Biochemist: Which surface of the target does this antibody Fv cover? The target is a bAvd-like domain-containing protein from Eubacteriales.

Target sequence: MQQEKFKVIGYIRNLINNVDKNLENFPKKDIEIKNRIRNSSYDLLELAYEANTTEDDGIKISIINKCIAKAKIIDFLVNLSYEKQIINNKRYIKFGESIDEIIKYLVGWKKSIKNQ

Starting Fv: VH: QVQLQQSGAELVRPGTSVKVSCKASGYTKGNNDLEWIKQRPGQGLEWIGVINRGDGDKNYNEKFRVKATLTADKSSSTAYMQLSSLTSDDSAVYFCARGQFAYWGQGTLVTVSA VL: DIVMTQAAPSVPVTPGESVSISCRSSKSSLLSDDNPVVFWFLQRPGQSPQVLIYRKYNRKSGVPDRFSGSGSGTAFTLRISRVEAEDVGVYYCMQAGQDLLTFGSGTRLEIK

Co-folded model of the target and the binder:
Amino acid sequence: MQQEKFKVIGYIRNLINNVDKNLENFPKKDIEIKNRIRNSSYDLLELAYEANTTEDDGIKISIINKCIAKAKIIDFLVNLSYEKQIINNKRYIKFGESIDEIIKYLVGWKKSIKNQ
Amino acid sequence: QVQLQQSGAELVRPGTSVKVSCKASGYTKGNNDLEWIKQRPGQGLEWIGVINRGDGDKNYNEKFRVKATLTADKSSSTAYMQLSSLTSDDSAVYFCARGQFAYWGQGTLVTVSA
Amino acid sequence: DIVMTQAAPSVPVTPGESVSISCRSSKSSLLSDDNPVVFWFLQRPGQSPQVLIYRKYNRKSGVPDRFSGSGSGTAFTLRISRVEAEDVGVYYCMQAGQDLLTFGSGTRLEIK
């Protein structure tokens, strides 16, 4: 339904803002991790907009699956940043919550299409 | 090698204050959080709070909000915990830790005795 | 406040056997069932604690693979297979899924 897609786009925009705000101070040797998180969050928003403007339900579901995969890569990179002791526990929890909400609403969006 | 060196044991009187230090050495990482943990003799671990040595942000266990004051000196790579209005309940070993608890200081024994 | 409960204050074990240490949280404070923010520590006599398991059941580098974490919801387990004499000490769980970090009361591992 439209409610799920409105919520997921809002959560993705919030993730992008959190990335810009809370991923400062990466060591030079790990800067590619930071760049990949930021760029992947932009890609995620682009995919979500593409799914939203796509009329064919099969294609829309395929694009939503790509959104989920992208969200999982962002989750992996955030976990890697935590394991390398780059980000603190507070930031780690904040990103984890954001990503979990995004995946939750992406799955809900996909289910809403399949039930029609 | 990351090392955390804590100040030595303290024997203090009730009603006074004590300041425990924790100096970091070895390397610089992106995570600047330093955690403080209390352990009373023969008892378990209790989280006191955290200070981010980069921006000074702090978070306290409410139980310790009045008892403990966390500060940090960036120029010396040293963090401090001051315990005020000491009672016998404050007698404990106090640890500092960093790196999501991957690195611990050796502990500072504080004994509050009349 | 989230209370972390380790119901067993001690667990006896015969060297070479396996043991499990349980920890239960009073509330679901975790990010999700897939991302528990629970740590396990070992404190040997006279030493500072050392982390064994951190978030999502990840074993700290250098910790033997006979240590493993598991759990879901509010129930968490540390498993130690092929227990050795050096594993003796007190094991603590801790949750870090909120601003307040809380430790369990500890479980002493004893050789029979």

Structural biologist: The site is mostly helical, running from Asp75 to Ile103, with a connecting loop and a second loop around Pro27. All structures and binding effects here are computed, not measured. Numbering is sequential along each chain, and residues without a heavy-chain or light-chain label are the target's. Each trial is compared with the template, the best design so far.

Biochemist: Would heavy-chain Gly30 to Pro with light-chain Val37 to Leu, in CDR-H1 and CDR-L1, leave binding unaffected?

Structural biologist: The starting Fv has no reliable placement, so its contacts are unknown. Predicted binding rises greatly, and this becomes the template. The proline rests against Pro27 and Ile86, the leucine against Ile93. Nonpolar packing probably helps, though neither edit can be credited alone.

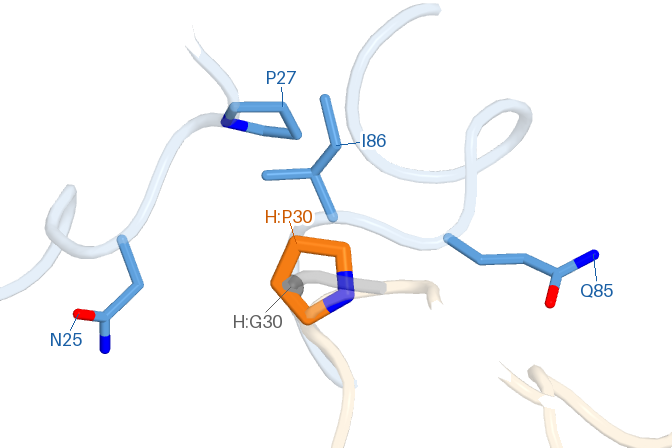
Heavy-chain Gly30 to Pro near Pro27 and Ile86, with the old residue gray, the new orange and target residues blue. Here and below, any dashes link polar atoms that lie close in one sampled model; the description keeps to bonds found in a majority of the models.

Biochemist: What does heavy-chain Tyr103 to Leu with light-chain Lys60 to Arg do to affinity?

Structural biologist: The CDR-H3 tyrosine grazes Gln85, and the CDR-L2 lysine has no lasting contact. The pair lowers predicted affinity. The arginine gains a salt bridge to Glu83, but the leucine holds nothing, and heavy-chain Asp57 loses its bridge to Lys90, perhaps a poor trade.

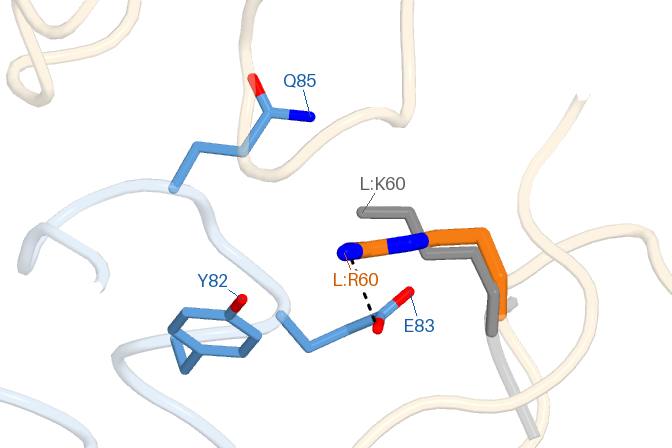
Light-chain Lys60 to Arg, with Tyr82, Glu83 and Gln85.

Biochemist: Would binding suffer with heavy-chain Arg53 to Ala?

Structural biologist: That CDR-H2 arginine has no regular partner on the target. Modelled binding holds steady, and the template stays. Alanine also makes no lasting contact, suggesting the long side chain is dispensable.

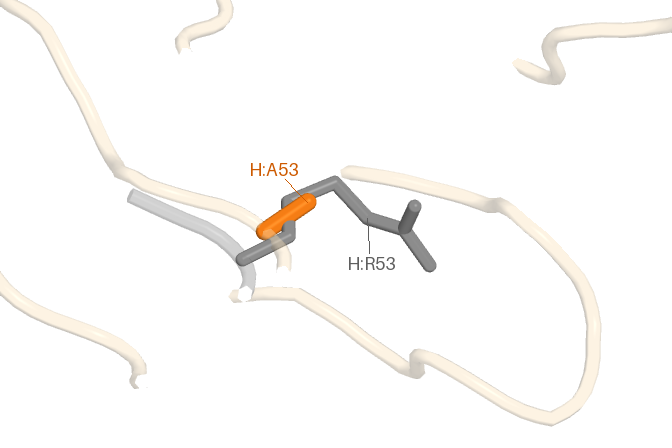
Heavy-chain Arg53 to Ala, with no target residue close enough to draw.

Biochemist: Is binding indifferent to light-chain Asp34 to Ser?

Structural biologist: This CDR-L1 aspartate holds nothing on the target. Predicted binding rises, and the edit is kept. Serine brushes Asp75, while light-chain Leu37 gains packing on Tyr82 and light-chain Arg55 on Asn79. Removing a negative charge near Asp75 plausibly eases repulsion.

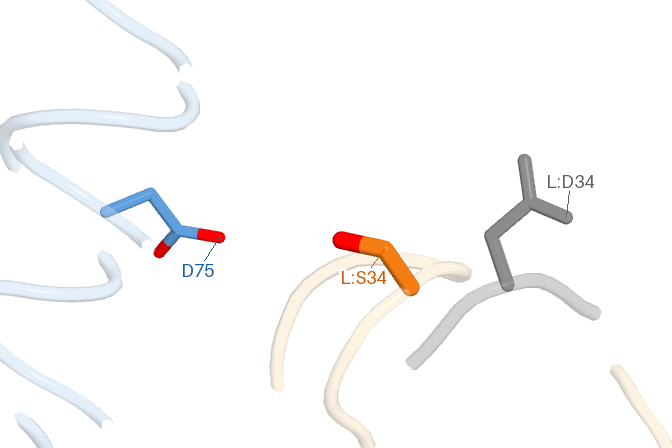
Light-chain Asp34 to Ser near Asp75, with the old binder laid onto the new pose.

Biochemist: How does heavy-chain Lys29 to Trp affect affinity?

Structural biologist: The lysine, in CDR-H1, lies against Gln85. Computed affinity falls sharply. Tryptophan still meets Gln85, but hydrogen bonds from heavy-chain Tyr27 to Gln85 and heavy-chain Gln100 to the Ile87 backbone disappear. The bulky ring may displace its neighbours.

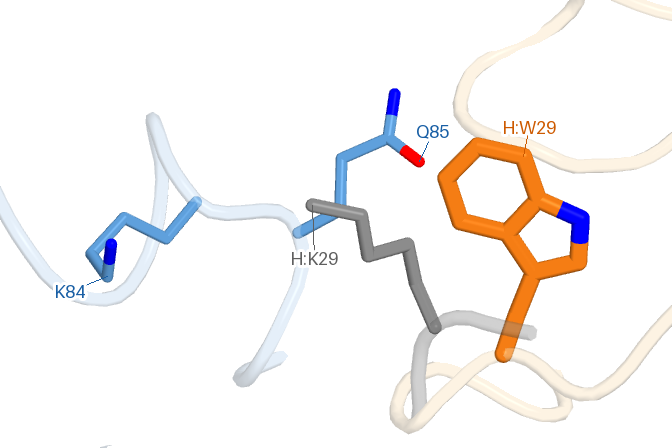
Heavy-chain Lys29 to Trp, with Lys84 and Gln85.

Biochemist: Would heavy-chain Asp33 to Tyr hurt binding?

Structural biologist: This CDR-H1 aspartate sits against Asn88 and hydrogen-bonds to it. Predicted binding suffers badly. The Fv no longer has a dependable placement, possibly because a large ring cannot replace a short polar contact.

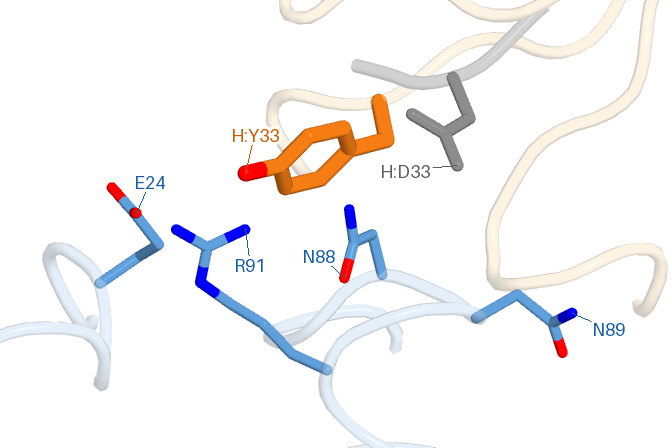
Heavy-chain Asp33 to Tyr, with Asn88, Asn89 and Arg91.

Biochemist: Would heavy-chain Tyr103 to Asn plus light-chain Gly97 to Trp leave binding unchanged?

Structural biologist: The tyrosine skims Gln85, and the CDR-L3 glycine skims Ile93 and Glu97. Predicted binding is essentially unaffected, so neither edit is kept. Asparagine makes no stable contact, and tryptophan only grazes Ile93. Hydrogen bonds around Gln85 rearrange, with gains perhaps offsetting losses.

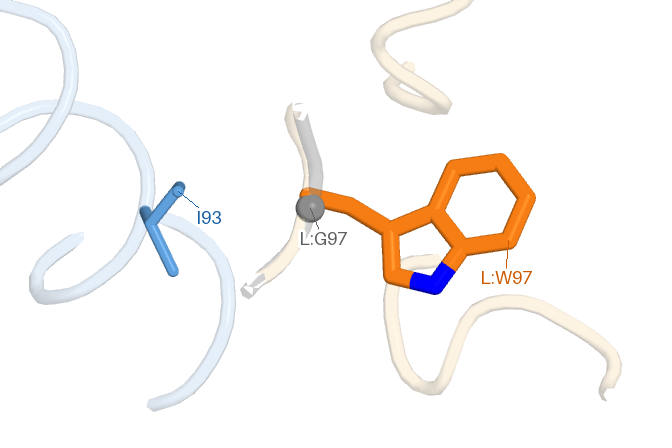
Light-chain Gly97 to Trp, with Ile93.

Biochemist: What does light-chain Asp33 to Ile do to affinity?

Structural biologist: This CDR-L1 aspartate has no persistent contact. The edit raises predicted affinity and joins the template. Isoleucine packs against Asp100 and Ile103, and its backbone hydrogen-bonds to Asp100. Light-chain Ser32 loses a bond there, but light-chain Leu30 and Leu31 settle onto Glu97, and light-chain Ser34 bonds to Asp75. Losing a charge probably lets the loop approach this acidic patch, with Ile103 offering a nonpolar partner.

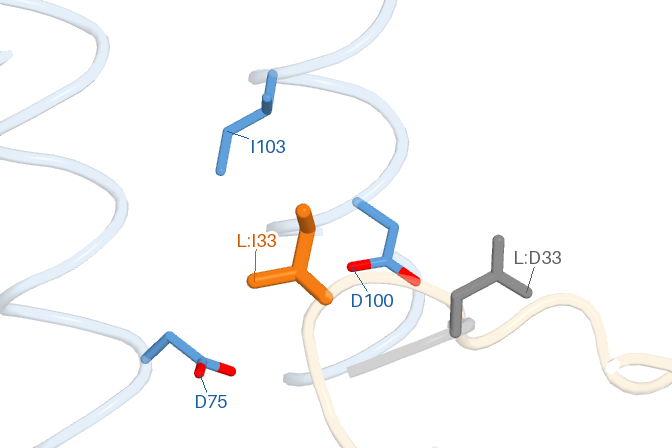
Light-chain Asp33 to Ile near Asp75, Asp100 and Ile103, with the old binder laid onto the new pose.

Biochemist: Would binding suffer from light-chain Tyr54 to His?

Structural biologist: This framework tyrosine lies against Tyr82 and Glu83 and hydrogen-bonds to the latter. Yes, modelled binding weakens. Histidine keeps neither contact, perhaps because it is too short.

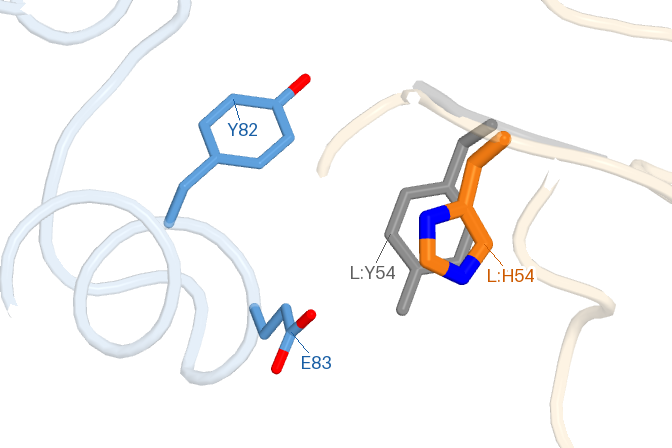
Light-chain Tyr54 to His, with Tyr82 and Glu83.

Biochemist: Is it true that heavy-chain Asp33 to Met would leave binding unaffected?

Structural biologist: That is the aspartate bonded to Asn88. No, predicted binding drops steeply, and the placement again becomes uncertain. Since a flexible side chain fails as the ring does, the small carboxylate itself seems important.

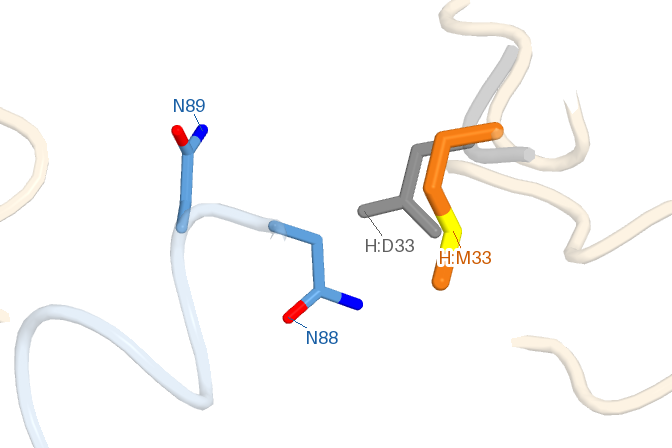
Heavy-chain Asp33 to Met near Asn88 and Asn89, with the variant laid onto the earlier design's pose.

Biochemist: What happens to affinity with heavy-chain Asn52 to Leu?

Structural biologist: The CDR-H2 asparagine only just reaches Asn88. Computed affinity is far lower. Leucine touches Asn88 just as lightly, while the salt bridge from heavy-chain Asp57 to Lys90 is among the contacts lost. Asparagine may support the loop's shape, but its own contact doesn't explain so large a drop.

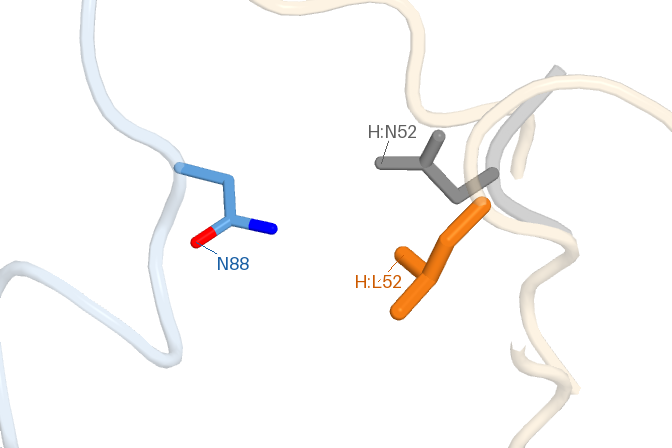
Heavy-chain Asn52 to Leu, with Asn88.

Biochemist: Would light-chain Tyr54 to Lys weaken binding?

Structural biologist: The template's tyrosine still engages Tyr82 and Glu83. Yes, binding is expected to suffer. Lysine could in principle pair with Glu83, yet forms no lasting contact. Taken with histidine, this suggests tyrosine's ring and hydroxyl fit better than a positive charge or a smaller ring.

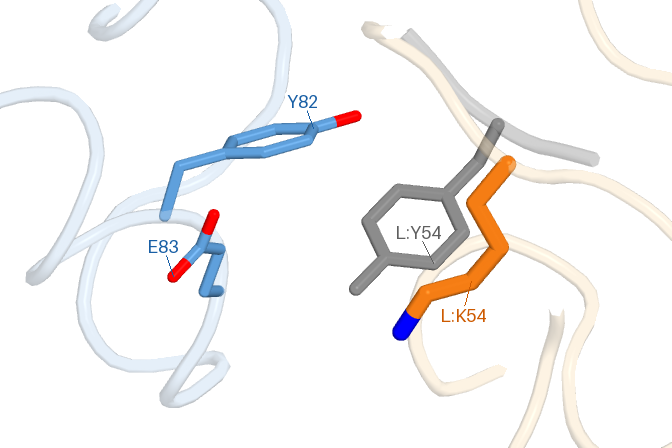
Light-chain Tyr54 to Lys, with Tyr82 and Glu83.

Biochemist: Would binding stay the same with heavy-chain Gly99 to Glu?

Structural biologist: This CDR-H3 glycine lightly touches Gln85. No, predicted binding drops greatly. Glutamate presses against Gln85, but heavy-chain Tyr27 and Gln100 lose their hydrogen bonds to Gln85 and the Ile87 backbone, respectively. There is probably too little room for it.

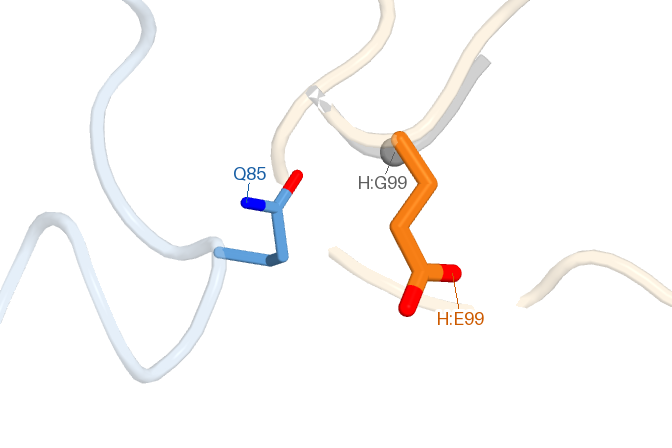
Heavy-chain Gly99 to Glu, with Gln85.

Biochemist: What does light-chain Phe39 to Ile do to affinity?

Structural biologist: The CDR-L1 phenylalanine makes only glancing contact with Tyr82. Modelled affinity falls a long way. Isoleucine loses that touch, and the loop sheds contacts with Tyr92, Glu97 and Asp100. The ring may brace the loop from within.

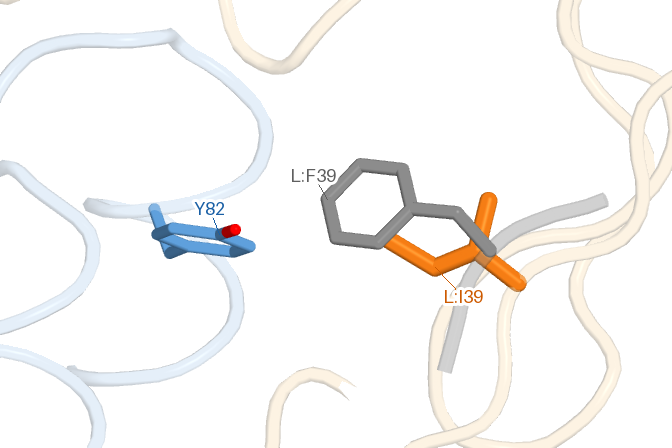
Light-chain Phe39 to Ile, with Tyr82.

Biochemist: Would binding suffer with light-chain Asp99 to Glu?

Structural biologist: This CDR-L3 aspartate has no consistent target contact. Yes, predicted binding declines. Glutamate brushes Lys90 and Ile93, while CDR-L1 loses contacts with Glu97 and Tyr92. The charge is unchanged, so the extra length may shift the fit.

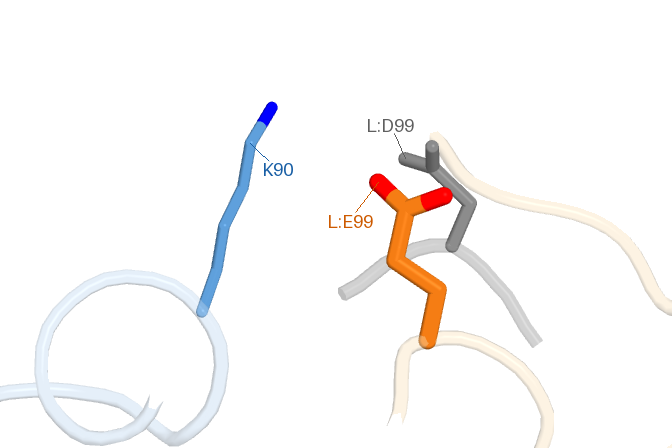
Light-chain Asp99 to Glu, with Lys90.

Biochemist: Which design comes out best overall?

Structural biologist: The one carrying heavy-chain Gly30 to Pro with light-chain Val37 to Leu, Asp34 to Ser and Asp33 to Ile. Its predicted binding is far better than the start's, and its interface is modelled with confidence.

Final Fv: VH: QVQLQQSGAELVRPGTSVKVSCKASGYTKPNNDLEWIKQRPGQGLEWIGVINRGDGDKNYNEKFRVKATLTADKSSSTAYMQLSSLTSDDSAVYFCARGQFAYWGQGTLVTVSA VL: DIVMTQAAPSVPVTPGESVSISCRSSKSSLLSISNPLVFWFLQRPGQSPQVLIYRKYNRKSGVPDRFSGSGSGTAFTLRISRVEAEDVGVYYCMQAGQDLLTFGSGTRLEIK

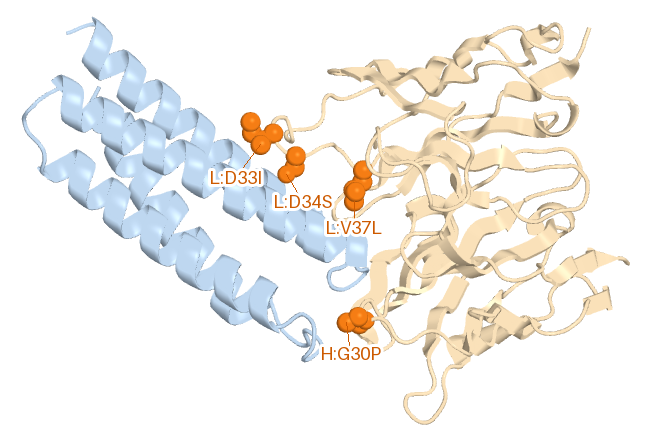
The final complex, with the target pale blue, the binder pale orange and side chains that differ from the start as orange spheres.

Biochemist: So what does this target want from a binder?

Structural biologist: The predictions favor nonpolar packing from heavy-chain Pro30 on Pro27 and Ile86, and from light-chain Leu37 among Tyr82, Tyr92 and Ile93, though those edits are only assessed together. Facing Asp75 and Asp100, they favor uncharged residues: hydrophobic at light-chain 33, small and polar at light-chain 34.

Polar contacts carry much of the rest. Heavy-chain Asp33 holds Asn88, heavy-chain Asp57 pairs with Lys90, and heavy-chain Tyr27 and Gln100 grip the loop around Gln85. Light-chain Tyr54 and Arg55 engage Tyr82 and Glu83.

The predictions also favor keeping heavy-chain Asn52 and light-chain Phe39, however slight their contacts. They disfavor acids facing the acidic patch, and added bulk at heavy-chain 29, heavy-chain 99 or light-chain 99.